# Side-chain substitutions in a nanobody directed at a methylamine utilization protein

Target, a gammaproteobacterial methylamine utilization protein: MLSKKSVVAGLVMMFVLTNASAADHTIMQNSKSFKLAGSQIEEMTIKAGDTIHFKNEDPFFHNIFSLSDLKTFDLGSYPAGESKAVVFDAAGEVEVECAIHPQMYLLLTVE

Starting binder, a nanobody (VHH) of 113 residues: DVQLVESGGGLVQPGGSLRLSCAASESSVPLGTVAWYRQGPGEQRELVAVITRYGSSLYADSVKGRFTISRDNAKNMVYLLMSNLRPEDTAVYYCNRYLLAPWGQGTQVTVSS

Structure prediction before any mutation:
């Protein structure tokens, strides 16, 4: 009479896959400038997985493109009131520009 | 509107080198992203290389490893160093702000044996 329980504590780590909460940002293209919450910006920091919506708030066409190694895209030209969205999945730096208005420049830092 | 002016073209032998220059007509205007294009005889214009304001660069597969795009923002200049030139690199070369018209007159590069 002796039952020795060999407790192999197989700790099953329940790996809870949490969906990282990705944020949506809106950047206005207004007065040939990139604006966040009404303020002109030339730099912005976001998290990997975030989306930026670029909304044309001028009465003429804008474009959004990047030729950065990390993220290369050209979303074409779009008229007043339209928006284009880009998802930024990788950490690093991305330069975003308007091909129509070369003074429009935004350096994104993705963390 | 700022015009970009190309220079530095010429006649070279296969395997030779040339450096092309791209200058803004007005030095106070920022260049932004600048591209080099070329158009060979009877060919469509093709993108050769691009450099962003902060120095990120892209190359067409046909020139990668042989051509180097660079810029000097203090001088408002963009350069294309072409090395190990081949007859198929013969073209008129144009620089422009990426996707912005108009095109300049270009500079002729001729690579002949």
């Amino acid at each position: 009479m002796l039952s020795k329980k060999s407790v192999v504590a197989g700790l099953v780590m329940m790996f809870v896959l949490t969906n990282a909460s990705a944020a949506d940002h809106t950047i206005m293209q207004n007065s040939k400038s990139f604006k966040l919450a009404g303020s002109q910006i030339e730099e912005m920091t976001i998290k990997a997985g975030d989306t930026i919506h670029f909304k044309n708030e001028d009465p003429f066409f804008h474009n959004i493109f990047s030729l950065s190694d990390l993220k290369t895209f050209d979303l074409g030209s779009y008229p007043a009131g339209e928006s284009k969205a880009v998802v930024f999945d990788a950490a690093g730096e991305v330069e975003v520009e308007c091909a129509i208005h070369p003074q429009m420049y935004l350096l994104l830092t993705v963390e | 509107d700022v015009q970009l002016v190309e220079s530095g073209g010429g006649l070279v032998q296969p395997g030779g080198s040339l450096r092309l220059s791209c200058a803004a007509s007005e030095s106070s205007v920022p260049l932004g992203t600048v591209a080099w294009y070329r158009q060979g005889p009877g060919e469509q214009r093709e993108l050769v290389a691009v450099i962003t304001r902060y120095g990120s660069s892209l190359y067409a597969d046909s020139v990668k490893g042989r051509f180097t795009i660079s810029r000097d923002n203090a001088k408002n200049m963009v350069y294309l160093l072409m090395s190990n030139l081949r007859p198929e690199d013969t073209a008129v070369y144009y620089c422009n702000r990426y996707l912005l018209a108009p095109w300049g007159q270009g500079t002729q590069v001729t690579v002949s044996s």

The site on the target combined strand residues (Glu93, Glu95, Glu97, Tyr105 and Leu107) with loop residues (Glu42, Phe65, Leu67, Ser68, Asp69, Asp74, Ala99, Ile100, Pro102 and Gln103). Numbering runs sequentially along each chain and follows no antibody scheme.

All structures and binding effects described here were computed, and none was measured. Each candidate was built on, and compared with, the best design up to that point, called the template. The first template was the starting nanobody, for which no binding position could be modelled reliably.

## G32Y and R97W

The predicted effect of G32Y and R97W on binding was highly favorable. The nanobody now took up a defined position, with Tyr32 in CDR1 lying against the target's Pro102 and Gln103, and Trp97 in CDR3 also meeting Pro102. Aromatic rings stack well on proline, which may have helped to anchor the complex, although neither substitution could be credited separately. The pair became part of the template.

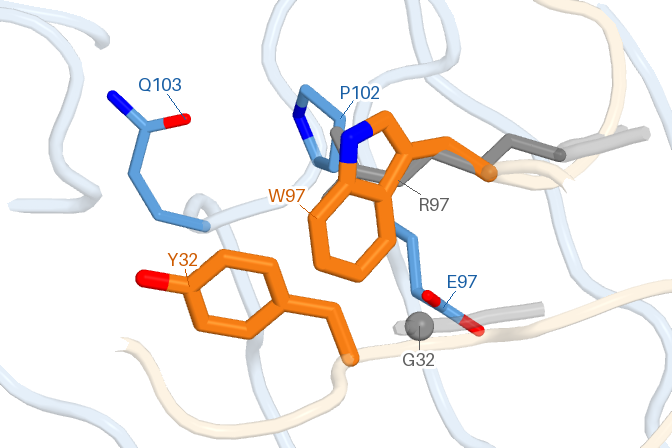
G32Y and R97W near the target's Glu97, Pro102 and Gln103, with old side chains in gray, new ones in orange and target residues in blue. Each close-up shows one of several predicted models, with close polar atoms joined by dashes; the discussion ignores those that don't recur across predictions.

## T33S

Carrying T33S, the candidate was predicted to bind much like the template. In CDR1, Ser33 preserved threonine's hydrogen bond to the target's Glu97 and added one through the backbone. The binder gained contacts with the target's Tyr105 and Ala99, while its Tyr32, Arg53 and Leu58 lost their respective links to Pro102, Gln103 and Leu67. These changes apparently balanced, and Thr33 was retained.

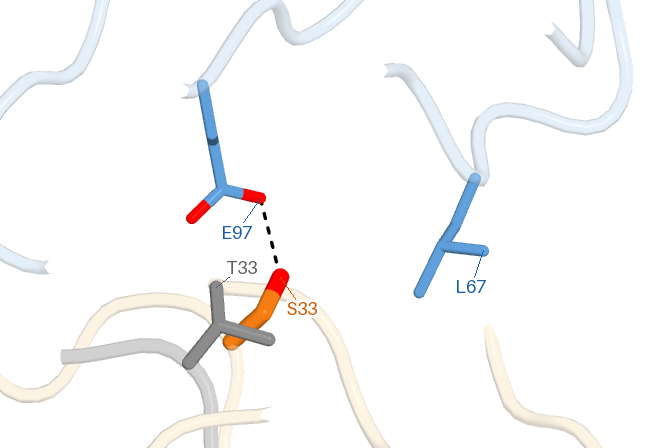
T33S with the target's Leu67 and Glu97.

## Y32V

In terms of predicted binding, Y32V made the candidate superior to the template. Val32 gave up the target's Pro102, kept Gln103 and reached Tyr105. The binder's Pro30 gained a backbone hydrogen bond to Gln103, while its Arg53 lost a bond to that residue's backbone. In this setting, the compact side chain may have let CDR1 settle more comfortably. Val32 was carried forward.

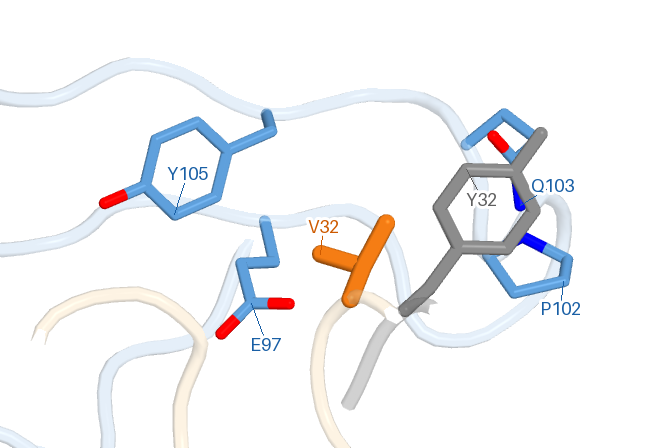
Y32V with the target's Glu97, Pro102, Gln103 and Tyr105.

## T52V

The computed outcome of T52V was strongly negative for binding. In CDR2, Thr52 had rested against the target's Leu67 and hydrogen-bonded to Glu95. Valine, nearly identical in shape, touched both but could not form the bond, probably leaving a carboxylate beside a nonpolar group without a partner. Among other shifts, the binder's Arg53 lost its salt bridge to the target's Glu42. Thr52 stayed.

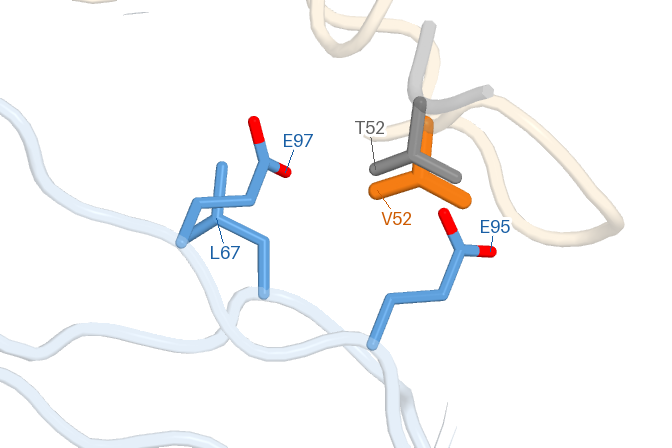
T52V with the target's Leu67, Glu95 and Glu97.

## Y54L

The expected effect of Y54L on affinity was beneficial. Leu54 in CDR2 maintained tyrosine's backbone hydrogen bond to the target's Glu95 and its packing against Glu95 and Leu107, but no longer touched Glu93. Elsewhere, the binder's Asp1 and Leu99 reached the target's Pro102 and Ala99, respectively, while the Val32 contact with Gln103 and the Arg53 salt bridge disappeared. Leucine perhaps supplied enough nonpolar surface with less bulk beside the acidic strand. It joined Val32 and Trp97 in the template.

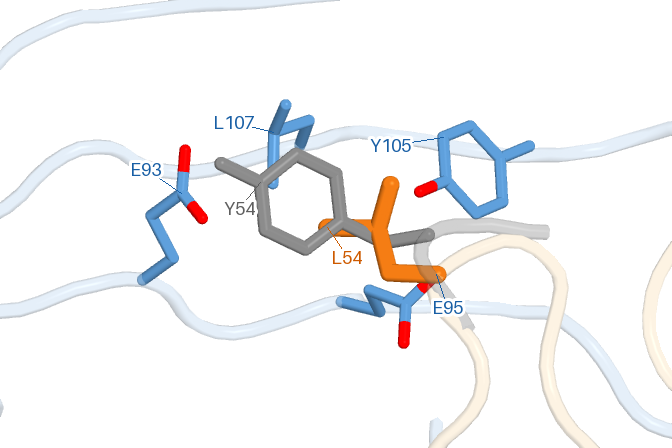
Y54L with the target's Glu93, Glu95, Tyr105 and Leu107.

## V32Y

The modelled effect of restoring tyrosine, V32Y, was neutral. Tyr32 touched the target's Gln103 as well as Tyr105, and the binder's Thr33 and Arg53 gained backbone hydrogen bonds to the target's Glu97 and Glu95. Against this, the binder's Asp1, Pro30 and Leu54 lost their respective contacts with Pro102, Gln103 and Leu107. Valine's earlier advantage thus seemed to depend on context, since it was no longer apparent with Leu54 present. The template was unchanged.

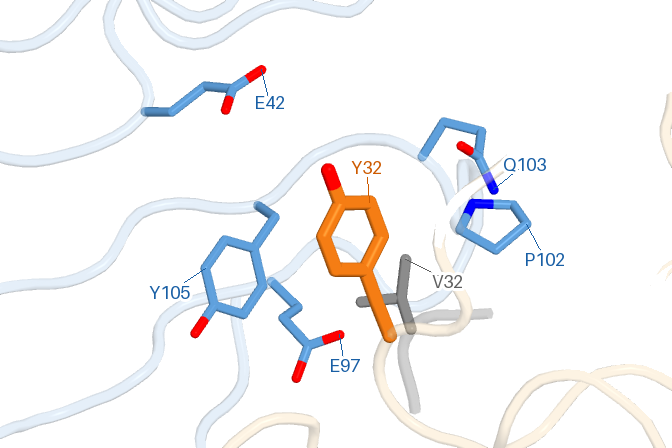
V32Y with the target's Glu42, Glu97, Pro102, Gln103 and Tyr105.

## T33S revisited

Carrying T33S on the newer template, the candidate was predicted to be a weaker binder. Ser33 again kept the hydrogen bond to the target's Glu97 and added a backbone bond, so the contacts did not explain the decline. Threonine's methyl group may have helped to steady the loop beside the small Val32. Serine was not adopted.

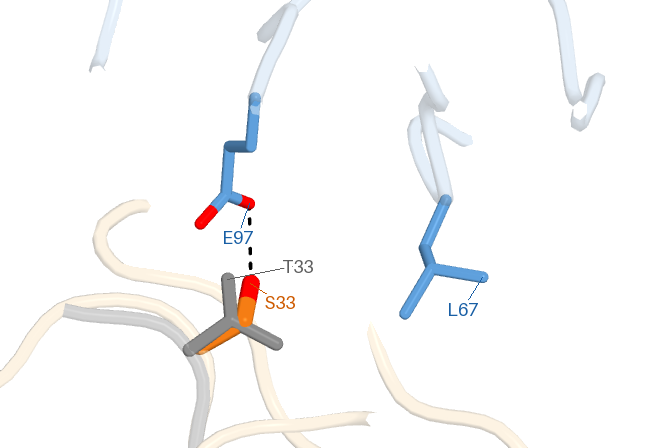
T33S with the target's Leu67 and Glu97.

## V32Y and T33S

In terms of modelled binding, V32Y with T33S left the candidate on par with the template. Tyr32 covered the target's Gln103 and Tyr105, and Ser33 made both of its bonds to Glu97, while the binder's Asp1 and Pro30 lost their partners. Since T33S alone had been unfavorable, the larger neighbor appeared to compensate for the missing methyl group. Neither substitution was kept.

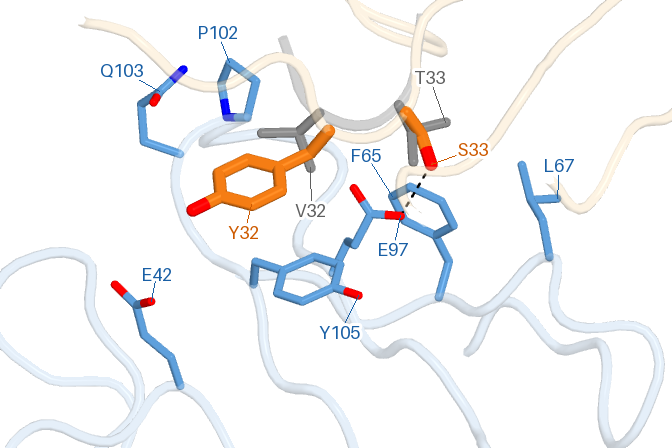
V32Y and T33S with the target's Glu42, Phe65, Leu67, Glu97, Pro102, Gln103 and Tyr105.

## L54T

The computed outcome of L54T was negative for binding. Thr54 retained the backbone bond and packing at the target's Glu95 and even added a hydrogen bond to it, but fell short of Leu107. A polar bond formed in competition with water was probably a poor exchange for that hydrophobic contact, which both leucine and tyrosine had provided. Leu54 remained.

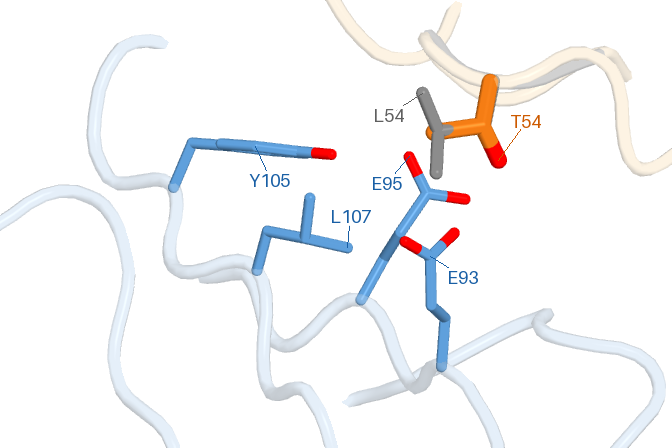
L54T with the target's Glu93, Glu95, Tyr105 and Leu107.

## L100A

No effect on affinity was expected from L100A. The binder's Leu100, in CDR3, had lain against the target's Ile100 and Pro102, whereas alanine made no lasting contact. That packing seemed to contribute little, a reminder that a residue can touch the target without being needed. With no gain from the change, the template kept leucine.

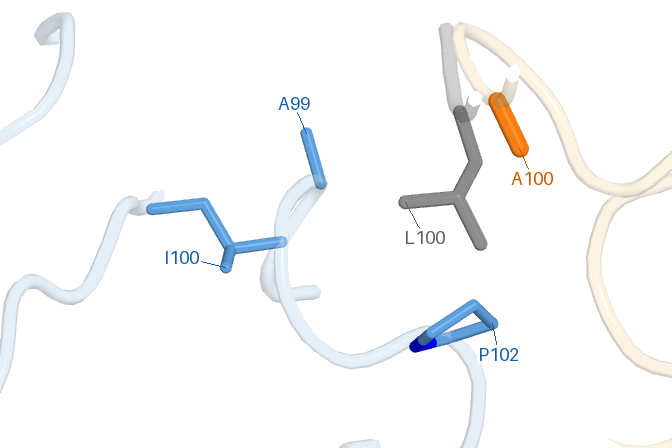
L100A with the target's Ala99, Ile100 and Pro102.

## T33S and S57T

The predicted effect of T33S with S57T was detrimental. Ser33 bonded to the target's Glu97 as before, and position 57 in CDR2 had no persistent partner as either serine or threonine. The binder's Pro30 lost its backbone bond to the target's Gln103. The result resembled that of T33S alone, with no sign of a rescue by Thr57, and both were set aside.

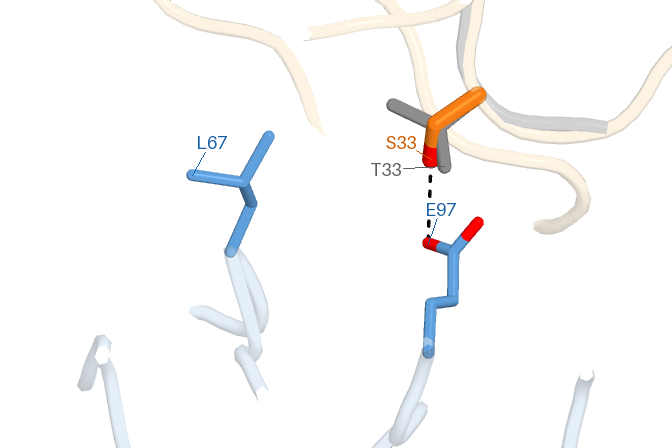
T33S with the target's Leu67 and Glu97.

## V32Y and S56V

Carrying V32Y and S56V, the candidate was modelled as no different a binder from the template. Tyr32 again added the target's Gln103 to the Tyr105 contact, and the binder's Leu54 traded Leu107 for Glu93, among other shifts. In CDR2, Val56 only grazed the target's Leu67, Asp69 and Glu95, much as serine had. As V32Y alone was also neutral, position 56 appeared to tolerate the change. Neither was retained.

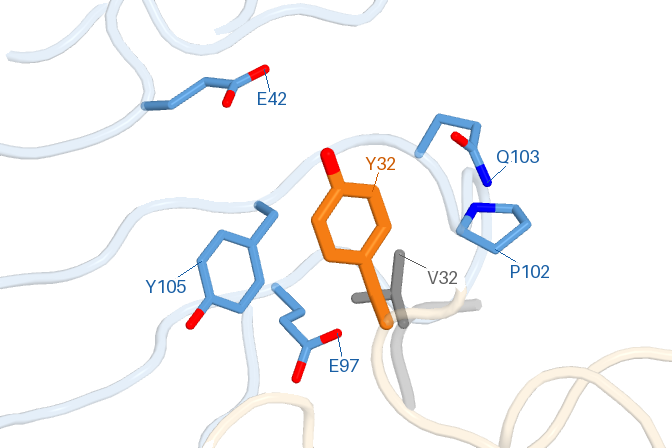
V32Y with the target's Glu42, Glu97, Pro102, Gln103 and Tyr105.

## L99Y

In terms of predicted binding, L99Y made the candidate far inferior to the template. In CDR3, Leu99 had met the target's Ala99; tyrosine did so too and extended to Ile100 and Pro102, while the binder's Asp1 left Pro102. The wider contact gave no obvious reason for so large a decline, though the rigid ring may have fitted poorly against this loop. Leu99 was kept.

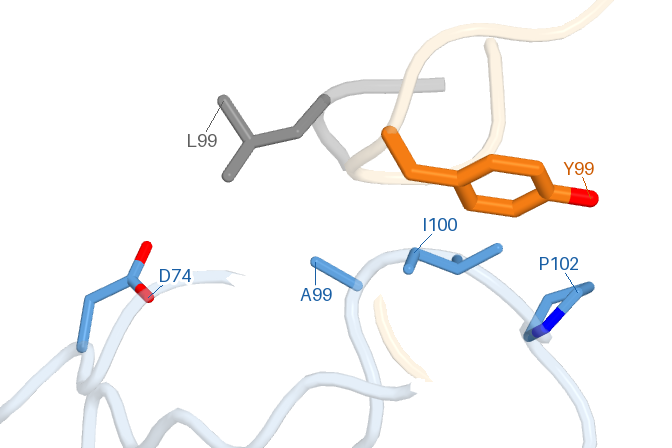
L99Y with the target's Asp74, Ala99, Ile100 and Pro102.

## V32I

The computed outcome of V32I was flat for binding. Isoleucine's extra carbon reached the target's Gln103 while the contact with Tyr105 persisted. As with tyrosine on this template, touching Gln103 brought no evident benefit, and the position seemed to accept side chains of quite different sizes. Val32 stayed in place.

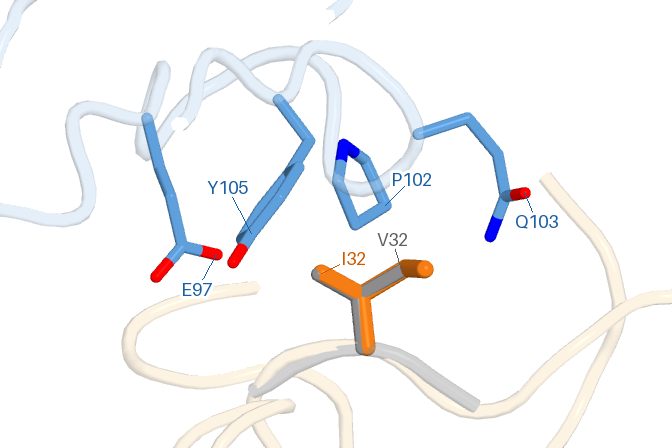
V32I with the target's Glu97, Pro102, Gln103 and Tyr105.

## Y98I

The expected effect of Y98I on affinity was severely detrimental. Tyr98 in CDR3 had spanned the target's Phe65 and Leu67, but isoleucine reached only Phe65. The binder's Asp1 and Leu100 also came away from the target's Pro102. A broad aromatic ring was probably needed to cover the hydrophobic pair, and hydrophobicity alone did not replace it. The template retained Tyr98.

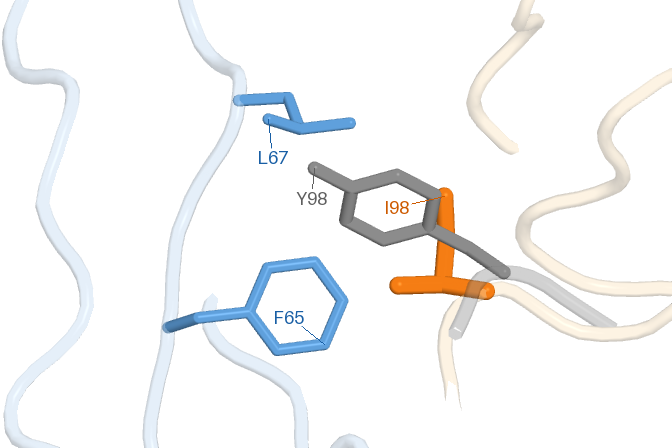
Y98I with the target's Phe65 and Leu67.

## L99I

The modelled effect of L99I on binding was highly unfavorable. Ile99 still touched the target's Ala99, but the binder's Asp1 and Leu100 lost Pro102. Those losses were an unlikely full explanation, since each had also occurred in neutral candidates. Isoleucine matches leucine in size but branches nearer the backbone; together with the tyrosine result, this suggested a strict requirement for shape. Leu99 remained.

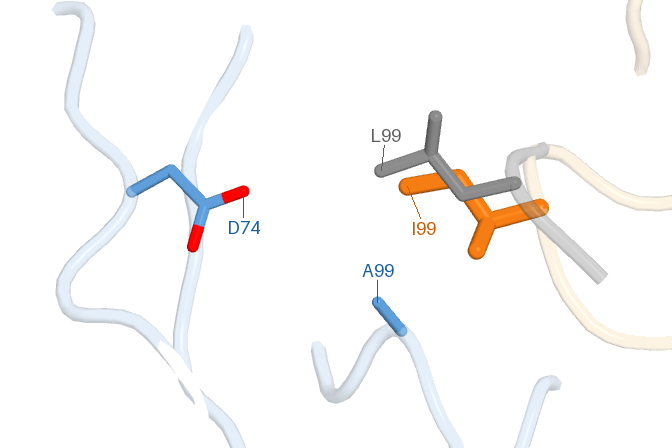
L99I with the target's Asp74 and Ala99.

## T52S

Carrying T52S, the candidate was expected to bind more weakly than the template. Ser52 kept the hydrogen bond to the target's Glu95 but lost Leu67, and the binder's Asp1 left Pro102. This complemented T52V, which had kept the packing, lost the bond and suffered more, albeit on an earlier template. Threonine apparently served both purposes, with its hydroxyl the more important group, and it was retained.

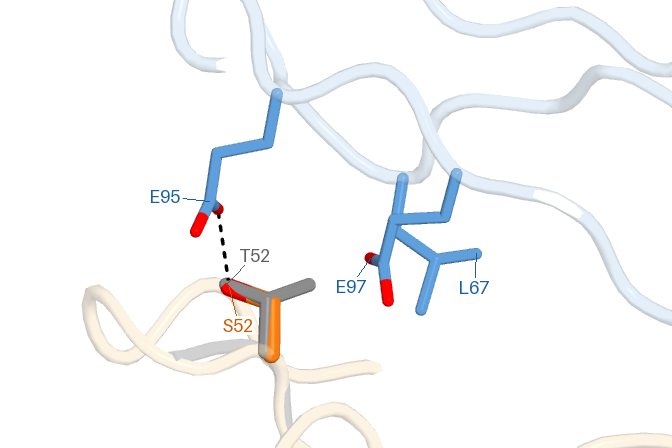
T52S with the target's Leu67, Glu95 and Glu97.

## P30V and V32Y

In terms of computed binding, P30V with V32Y put the candidate level with the template. Val30 in CDR1 preserved proline's hydrogen bond to the target's Gln103, understandably for a bond made by the backbone. Tyr32 touched the target's Gln103 and Tyr105, the binder's Thr33 and Arg53 gained backbone bonds, its Leu54 reached Glu93, and its Asp1 left Pro102. The outcome matched V32Y alone, and neither substitution was adopted.

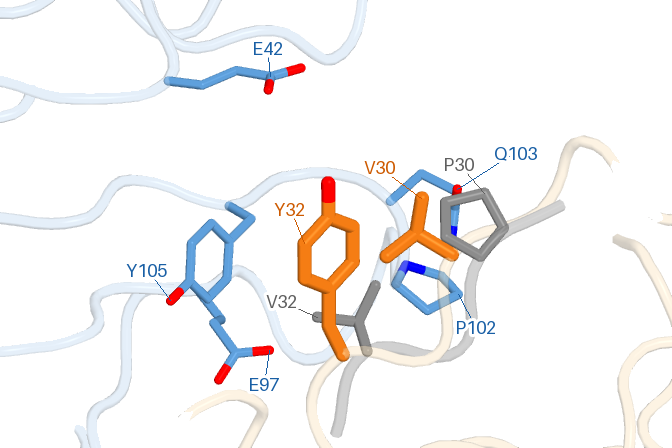
P30V and V32Y with the target's Glu42, Glu97, Pro102, Gln103 and Tyr105.

## What the target favored

The best design overall was the template established by Y54L, which differed from the start by G32V, Y54L and R97W. It was predicted to bind far better than the starting nanobody, with a confidently modelled interface.

Its sequence: DVQLVESGGGLVQPGGSLRLSCAASESSVPLVTVAWYRQGPGEQRELVAVITRLGSSLYADSVKGRFTISRDNAKNMVYLLMSNLRPEDTAVYYCNWYLLAPWGQGTQVTVSS

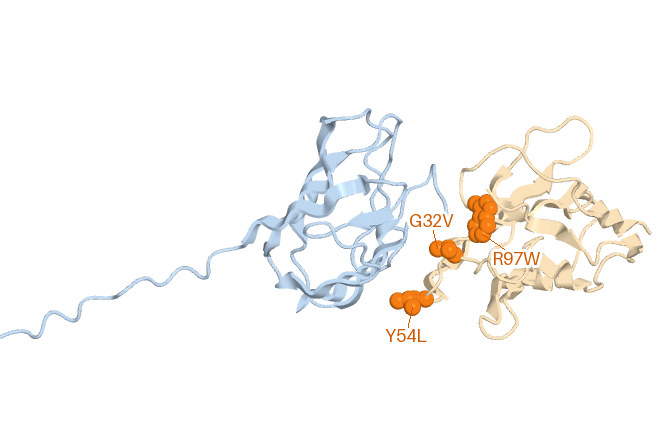
The whole final complex, with the target in pale blue, the binder in pale orange and the side chains that differ from the start as orange spheres.

Along the target's acidic strand, the predictions favored small side chains that combined a hydroxyl with a methyl group. The binder's Thr52 bonded to Glu95 while touching Leu67, and its Thr33 bonded to Glu97, with serine tolerated at 33 only beside Tyr32. At binder position 54, leucine was preferred, lying against the target's Glu95 and Leu107.

On the target's nonpolar loops, the predictions favored an aromatic residue at binder position 98 across Phe65 and Leu67, and leucine at 99 against Ala99. The binder's Trp97 lay on Pro102, although its contribution was never isolated. Binder position 32, against the target's Tyr105, accepted valine, isoleucine or tyrosine once Leu54 was present, and positions 30, 56 and 100 tolerated the substitutions tried.

The predictions argued against removing either the hydroxyl or the methyl at binder position 52, introducing a short polar residue at 54, replacing the ring at 98 with isoleucine, or altering leucine's shape at 99. Additional contacts alone were no assurance of stronger predicted binding.